# Designing an antibody Fv against a DUF433 protein

The target is a bacterial DUF433 domain-containing protein: MSSAETTERVPIHTDADGVVRVASTRVTLDTIVAAFDAGATAEEIAQQYPSVALADVYSVITYYLRHQSDVCAYLQKRQQQAATVRQENERRFPPSGVRERLLARRR

The starting Fv, with heavy (H:) and light (L:) chains each numbered sequentially: VH: QVQLVQSGAEVKKPGASVKVSCKASGYTSFLFDIHWVRQAPGQGLEWVGWINLALNQKFYAQKFRGRVTMTRDTSISTAYMELSRLRSDDTAVYYCARGIGEGRTLALAYWGRGTLVTVSS VL: QAVLTQPPSVSGAPGQRVTISCTGSSSNIGASDEVHWYQQLPGTAPKLLIYGNNKRPSGVPDRFSGSKSGTSASLAITGLQAEDEADYYCQSDVDGGYYAVFGGGTQLTVL

Predicted starting complex, target first:
């Protein structure tokens, strides 16, 4: 009988940049969780991201539901990291020029 | 610039437990998978298991199930391996290692220096 | 415990080519199971030498190469040098890539 920290099969891997992706695809854990939380079914998610097998979508959703605190903590750190990268990019490549060009195109 | 820093050598008696730490440093180090591999004196490498620091996902080699517990503290990017009910044949250097981070591979690109655990009466 | 089979030792003279085999079964070196190789110098941690059957990490010379055929893998070292004297281990990613197993290790002696 194993301990309370039992082995669970979830088809995920962490890439070189620390991003958790599903199976051997580039689809992120973030993407699957966001779609599920927005009300998509596993079948709808698999249709939207056809590189991910339906069984893998179900496995990721099951893991998320059983380990919500760990997954949510990961997603929060991802958001914090994305904000930090955006601030560094905006310091190097100020968005005001890009924003002005986009706004000019709107009429 | 991945660096894995392990806790110091331990001497234990049979029946005790040992907890070895592995602190990961470098960019986004708290998100990586940490593997544990041991090597008894004069012997080969033996895979113990792995833990994902961010998601607390864990896999243990069948030989160690029921005796090993892998945990982590994400605030300090540290993984732990605890081995209970120690026997003299658990005497080994225990390495932590991190995956290369390319797709679904368990190739271990970065290694700690190892922690000698000696179990003697 | 399942262990991949490696010859206990191999030897070669400087400049020669040596190969080190890693033999398993369909359950531990199956069609989709990747094999990796490590070099371990005395008193040091292992170093990744080959991964994904045949890929070299940055900094590993091209005289090291890996291959996989059937349920066996092979590490080839050409232009053998004195510093290649070390222990070599194969690893297979098994059971859908969730577990790993190591070979028993091969001691390479440079004559």

Every structure and binding outcome here comes from computation rather than experiment.

## CDR-L3 and the heavy-chain loops

Problem: L:Y98Q replaces a tyrosine that lies against target Arg9 and Val10 and hydrogen-bonds to the Val10 backbone. Is its predicted effect on affinity enhancing, neutral or detrimental?

Solution: Detrimental. The mutant cannot be placed reliably on the target, perhaps because glutamine lacks the ring's broad surface. The starting design remains our template, the best design so far.

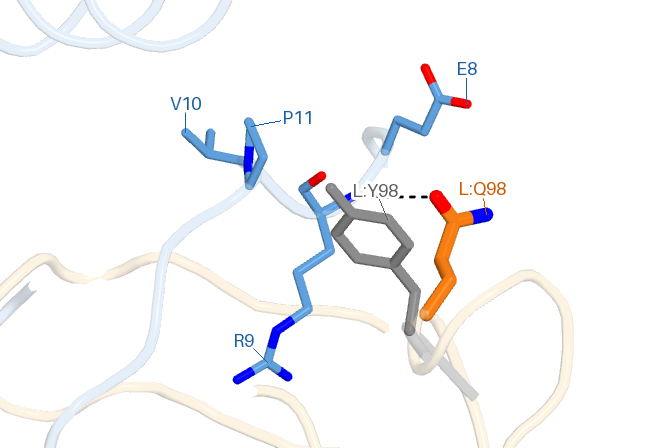
L:Y98Q beside target Glu8 to Pro11, with the old side chain gray, the new one orange and target residues blue. Only one of the repeated predictions is pictured each time, with dashes for its possible hydrogen bonds; only those that persist from model to model count as bonds in the text.

Problem: H:Phe32 contacts target Gly18, H:Phe59 rests on Thr7 and Arg9, and H:Gly103 grazes His13. Does H:F32W/H:F59R/H:G103P tend to improve or spoil predicted binding?

Solution: It tends to spoil it, and the template stays. No convincing complex forms. An arginine near target Arg9 could be repelled, but the bulkier tryptophan or rigid proline could also be responsible.

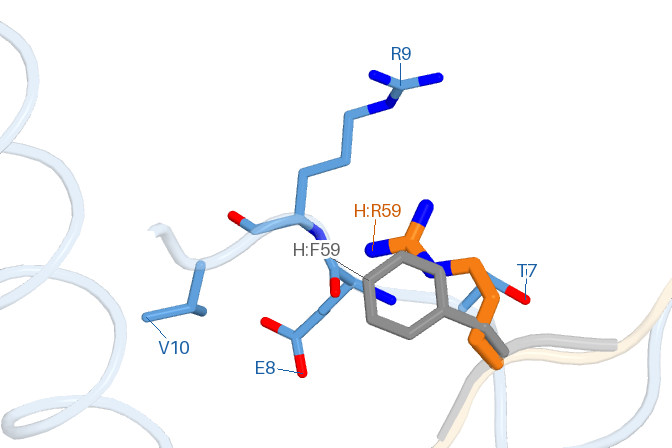
H:F59R, overlaid on the template's pose, near target Thr7 to Val10.

Problem: H:Phe30 leans on target Lys77, H:Gly101 shares a backbone hydrogen bond with Ala16, and H:Gly103 skims His13. Does H:F30P/H:G101A/H:G103A enhance binding?

Solution: No, it reduces predicted binding and is dropped. Its placement is uncertain. CDR-H3 may need glycine's backbone freedom, although we cannot separate that from losing the phenylalanine ring.

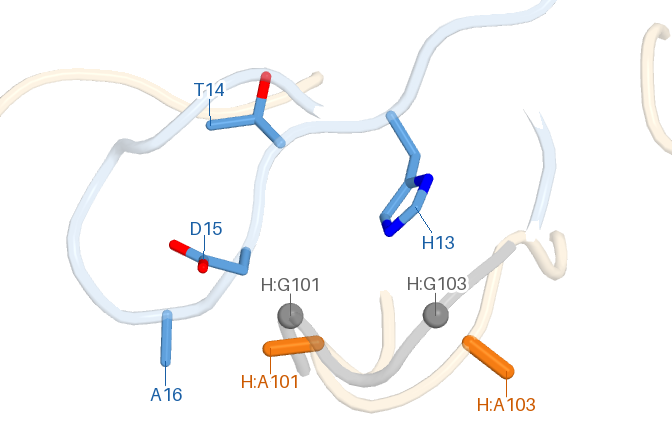
H:G101A/H:G103A alongside target His13 to Ala16.

Problem: H:Leu31 touches target Gly18 and Tyr74, and its backbone bonds to Thr14. H:Ala54 brushes Asp70 and Tyr74, while H:Gln57 lightly meets Glu8 to Val10, Ile12 and Tyr63. Does H:L31T/H:A54R/H:Q57F reduce the binder's hold?

Solution: Yes, the predicted hold is reduced, so we keep the template. The long arginine may crowd the target helix, but without a dependable structure no single mutation can be blamed.

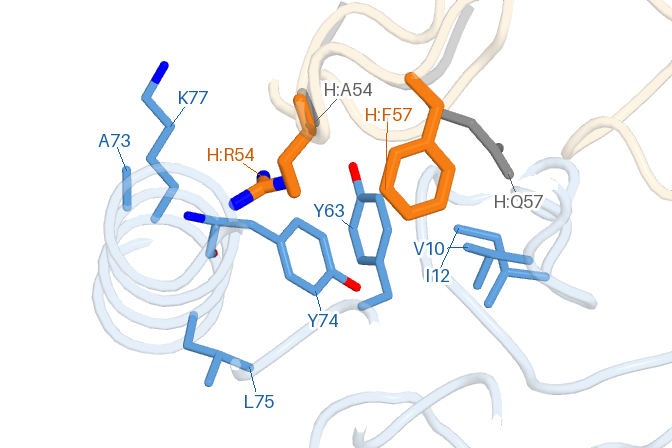
H:A54R/H:Q57F, overlaid on the template's pose, near target Ile12, Tyr63, Tyr74 and Lys77.

## Around target Arg9 to Thr14

Problem: H:Arg104, in CDR-H3, lies across target His13 and Ala23. True or false: relative to the template, H:R104A would favor binding.

Solution: False; it is predicted to disfavor binding and is set aside. No clear binding mode remains, and alanine is probably too short to cover that patch.

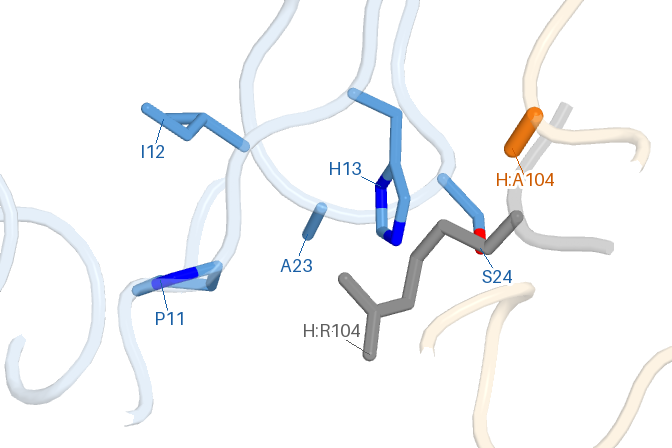
H:R104A facing target His13, Ala23 and Ser24.

Problem: H:Asn52, in CDR-H2, hydrogen-bonds to target Thr14. Pick the word for the predicted binding of H:N52Y: stronger or weaker?

Solution: Neither; it is about equal, and the template keeps asparagine. Tyrosine gives up the hydrogen bond and settles against target Ile12, so new nonpolar contact plausibly offsets the polar loss.

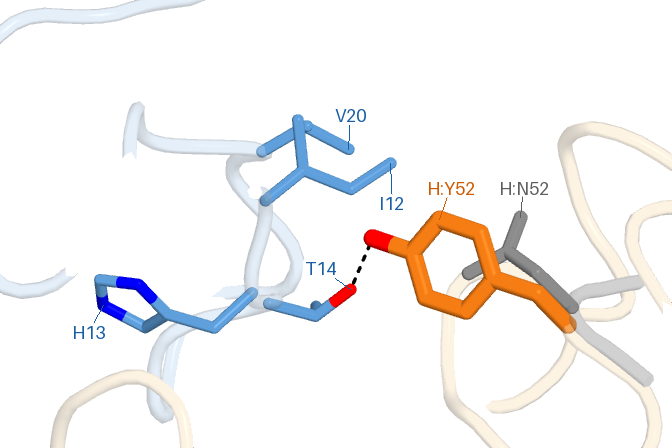
H:N52Y beside target Ile12, His13, Thr14 and Val20.

Problem: L:Asp95, in CDR-L3, meets target Arg9 through a salt bridge and a backbone hydrogen bond. Would you classify L:D95Q as enhancing, neutral or detrimental?

Solution: Detrimental to predicted affinity, so aspartate stays. The complex becomes ill-defined. Glutamine can hydrogen-bond but is longer and uncharged, which suggests that the charge pairing matters.

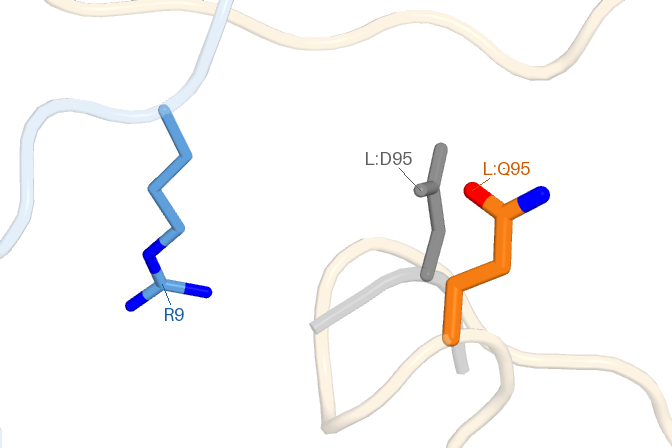
L:D95Q opposite target Arg9.

Problem: H:R104I puts a branched hydrocarbon where arginine covers target His13 and Ala23. Does it tend to improve or spoil binding?

Solution: It tends to spoil predicted binding, and we leave it behind. No trustworthy arrangement emerges; hydrophobicity apparently cannot replace arginine's reach or charged tip.

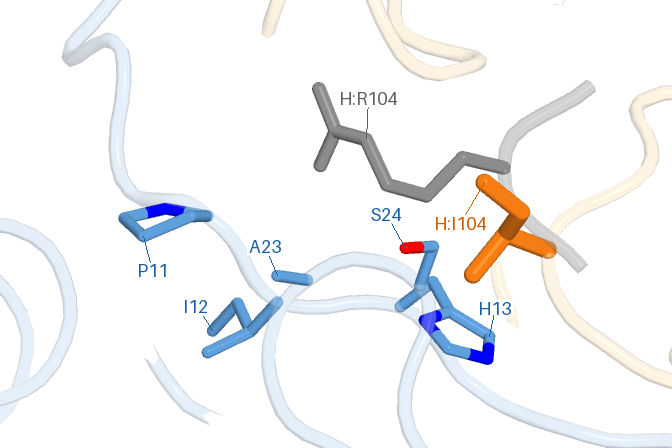
H:R104I near target Pro11, His13 and Ala23.

Problem: H:Phe30 meets target Lys77, H:Phe59 meets Thr7 and Arg9, and L:Tyr98 engages Arg9 and Val10. Does H:F30L/H:F59Y/L:Y98R enhance binding?

Solution: No, computed binding falls, and the template stands. The new contacts are uncertain. Positive charge beside target Arg9 is one suspect, but the heavy-chain mutations may contribute.

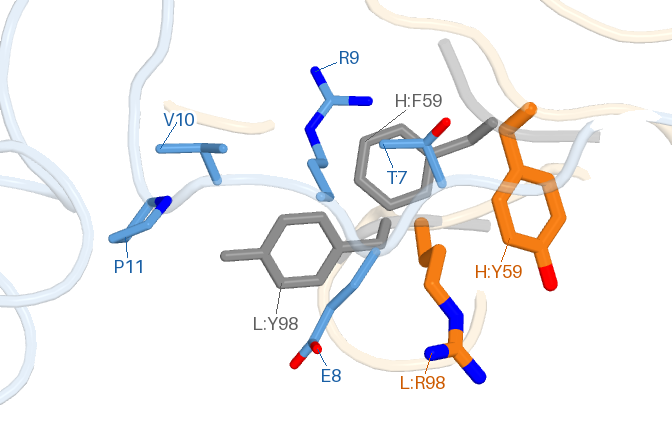
H:F59Y/L:Y98R around target Thr7 to Pro11.

Problem: H:R104V offers target His13 and Ala23 a valine in place of arginine. Does it reduce the hold?

Solution: Yes, the predicted hold loosens, and arginine stays. This mutant also lacks a settled position. Like alanine and isoleucine, valine sacrifices both length and charge, and either could matter.

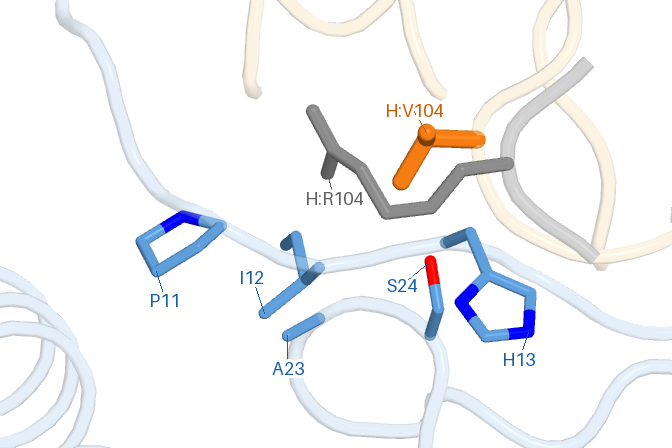
H:R104V, overlaid on the template's pose, near target His13 and Ala23.

Problem: H:Phe32 touches target Gly18, H:Gln57 sits loosely by Glu8 to Val10, Ile12 and Tyr63, and L:Tyr98 engages Arg9 and Val10. True or false: H:F32T/H:Q57I/L:Y98E would favor binding.

Solution: False; predicted binding is about the same, and the template is unchanged. H:Thr32 now contacts target Thr14, and H:Ile57 nestles against Val10, Ile12 and Tyr63. L:Glu98 keeps contact with Arg9 but loses Val10. H:Leu31 also loses Tyr74, and H:Phe59 loses Arg9. Gains and losses may cancel.

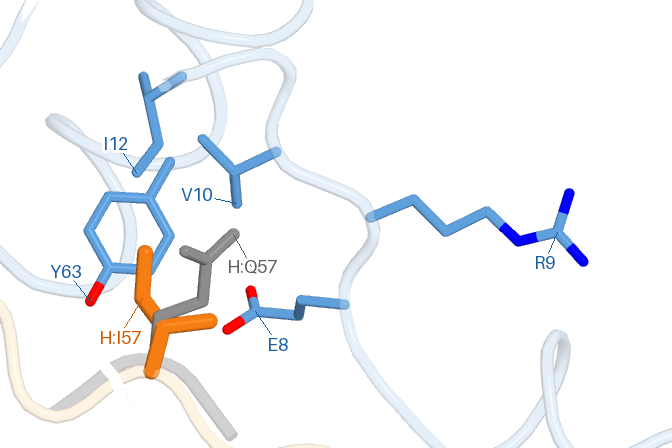
H:Q57I among target Val10, Ile12 and Tyr63.

Problem: H:Thr28 skirts target Asp17, Gly18 and Gln81, H:Arg104 covers His13 and Ala23, and L:Tyr99 just reaches Arg9. Is binding stronger or weaker with H:T28N/H:R104Y/L:Y99R?

Solution: Weaker in the prediction, so none is kept. The bound geometry is unresolved. The result fits a preference for H:Arg104, though added charge near target Arg9 is another possible cause.

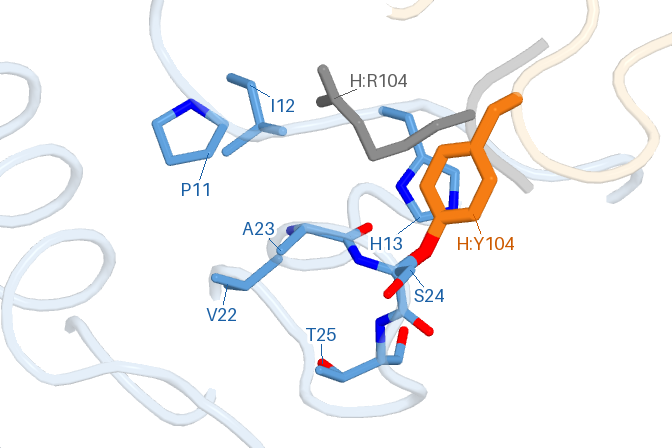
H:R104Y beside target His13 and Val22 to Thr25.

## The helical face and the surrounding loops

Problem: H:Leu55, in CDR-H2, sits among target Val20, Leu29, Tyr63, Val71 and Tyr74, with its backbone hydrogen-bonded to Tyr63. Is H:L55V enhancing, neutral or detrimental?

Solution: Enhancing for predicted affinity, and this mutant becomes the template. Valine keeps the hydrogen bond and both tyrosine contacts but loses the others. Meanwhile H:Asn56 gains packing and a hydrogen bond with target Asp70, and the H:Gln57 backbone bonds to Tyr63. The shorter side chain may let its neighbors settle closer.

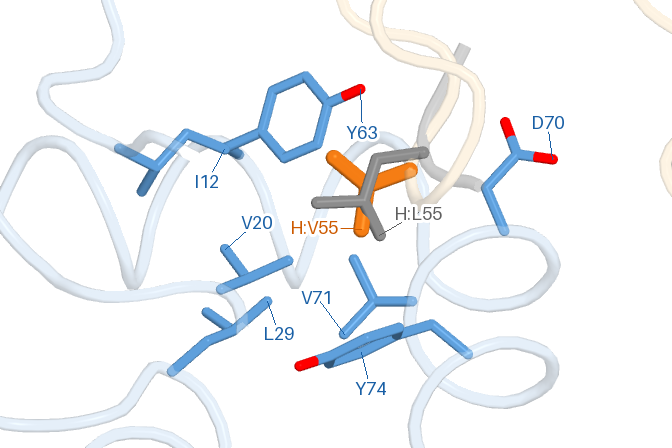
H:L55V amid target Val20, Leu29, Tyr63, Val71 and Tyr74.

Problem: H:Leu31, in CDR-H1, contacts target Gly18 and Tyr74 and bonds through its backbone to Thr14. Does H:L31N tend to improve or spoil binding?

Solution: It tends to improve predicted binding, and it joins H:L55V in the template. Asparagine keeps those contacts and adds a hydrogen bond to the target Gly18 backbone. H:Val55 gains Val71, although H:Phe32 loses Thr14 and Ala16, and H:Phe59 loses Glu8. An amide probably suits this loop's accessible backbone better than a hydrocarbon does.

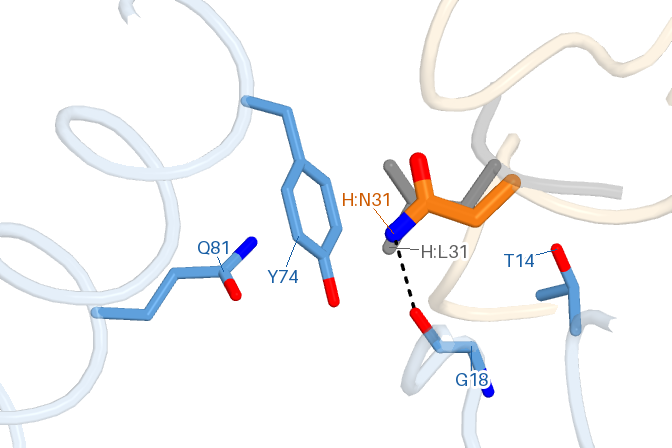
H:L31N near target Thr14, Gly18, Tyr74 and Gln81.

Problem: L:Gly30, in CDR-L1, makes no lasting contact with the target. Does L:G30R enhance binding?

Solution: No, predicted binding is essentially unaltered, and glycine stays. Arginine finds no consistent partner either, presumably because the target is too far away.

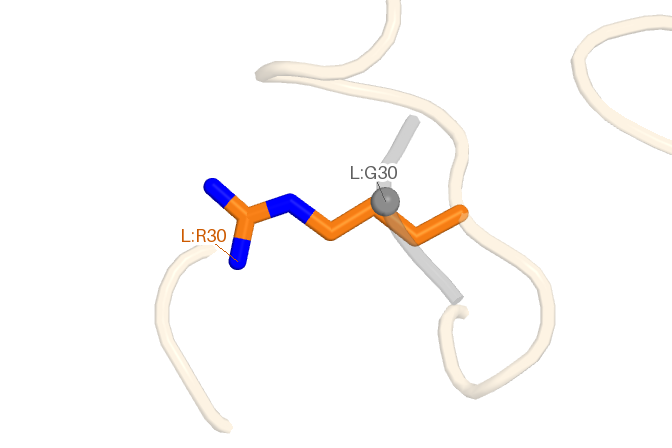
L:G30R, with no target residue near enough to draw.

Problem: H:Val55 contacts target Tyr63, Val71 and Tyr74. H:Gln57 now touches Ile12 and Tyr63, with hydrogen bonds to Tyr63 and the Glu8 and Val10 backbones. H:Leu108, in CDR-H3, has no regular target partner. Does H:V55L/H:Q57F/H:L108V reduce the hold?

Solution: No, the predicted hold becomes firmer, making this the template. The restored H:Leu55 reaches target Val20 and Leu29 again and keeps its backbone bond to Tyr63. H:Phe57 lies against Ile12 and Tyr63 without glutamine's hydrogen bonds, and H:Val108 still has no partner.

Elsewhere, H:Ser29 gains a bond to the target Asp17 backbone, and H:Phe30 gains Tyr74 and Lys77. H:Asn31 loses its bond to Thr14, and H:Asn56 leaves Asp70. Fuller hydrophobic packing may outweigh these losses, but no mutation earns the credit alone. Context seems important, since valine previously beat H:Leu55, and H:Q57F belonged to a poorer mutant.

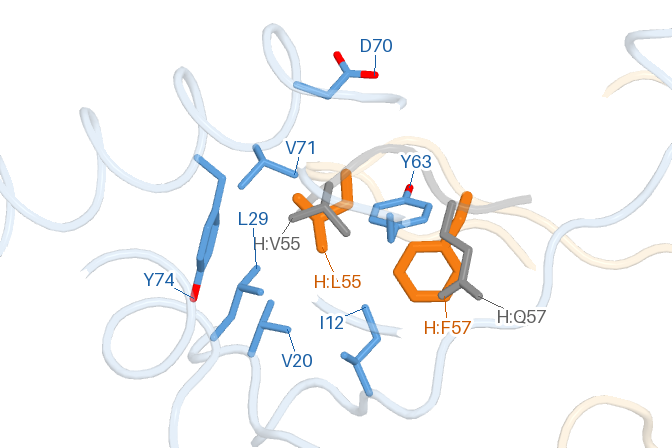
H:V55L/H:Q57F among target Ile12, Val20, Leu29, Tyr63 and Tyr74.

Problem: H:Asn52 bonds to target Thr14, H:Ile100 grazes Ala16, and H:Gly101 pairs with the Ala16 backbone. Is binding stronger or weaker with H:N52E/H:I100M/H:G101A?

Solution: Far weaker in the prediction, so the template stands. No credible complex emerges. Glutamate may put charge in a confined site, or alanine may disturb the backbone pairing, but neither is tested alone.

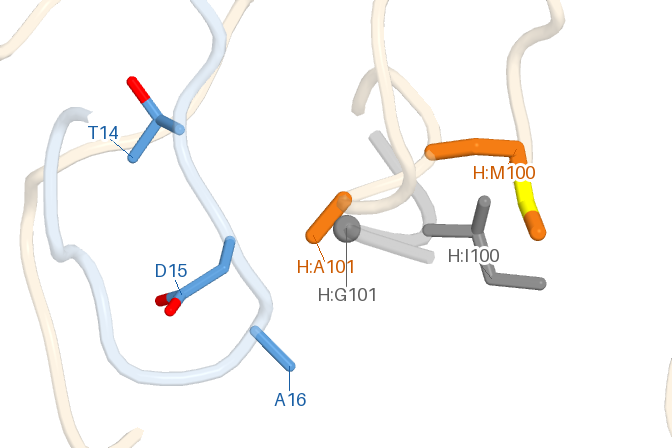
H:I100M/H:G101A beside target Thr14, Asp15 and Ala16.

## The whole interface

The best design carries H:L31N/H:Q57F/H:L108V and is predicted to bind far better than the start: VH: QVQLVQSGAEVKKPGASVKVSCKASGYTSFNFDIHWVRQAPGQGLEWVGWINLALNFKFYAQKFRGRVTMTRDTSISTAYMELSRLRSDDTAVYYCARGIGEGRTLAVAYWGRGTLVTVSS VL: QAVLTQPPSVSGAPGQRVTISCTGSSSNIGASDEVHWYQQLPGTAPKLLIYGNNKRPSGVPDRFSGSKSGTSASLAITGLQAEDEADYYCQSDVDGGYYAVFGGGTQLTVL

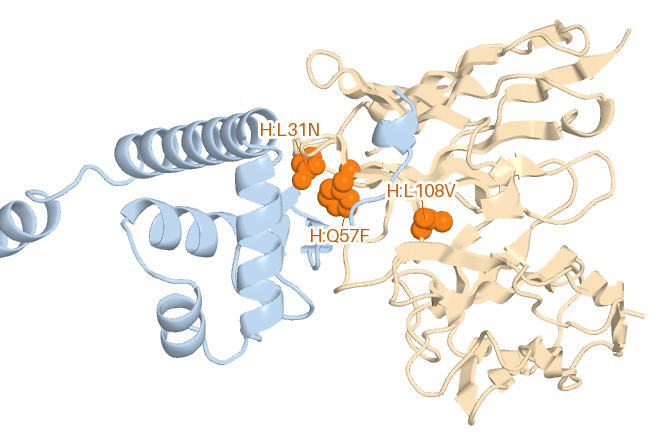
The final complex, with the target pale blue, the binder pale orange and side chains that differ from the start as orange spheres.

What does this target want? The predictions favor hydrophobic side chains where its strands and helices meet: H:Leu55 against Val20, Leu29, Val71 and Tyr74, together with H:Phe57 against Ile12 and Tyr63. H:Val55 also works alongside H:Gln57. Nearby, H:Phe30 covers the helix from Tyr74 to Gln81, while framework residues H:Arg72 and H:Thr74, both untested, pair with Asp70 and Lys77.

Along target Thr14 to Gly18, the predictions favor small residues that make hydrogen bonds: H:Ser29, H:Asn31, H:Asn52 and the backbone of H:Gly101. Tyrosine is tolerated in place of H:Asn52. Target Arg9 is best served by acidic L:Asp95, flanked by the aromatic H:Phe59 and L:Tyr98, and the His13 and Ala23 patch by the long H:Arg104.

The predictions disfavor shorter nonpolar replacements for H:Arg104 and glutamine in place of L:Asp95 or L:Tyr98. They also caution against positive charge near target Arg9 and against replacing H:Gly101 or H:Gly103, though that evidence comes only from combined mutations.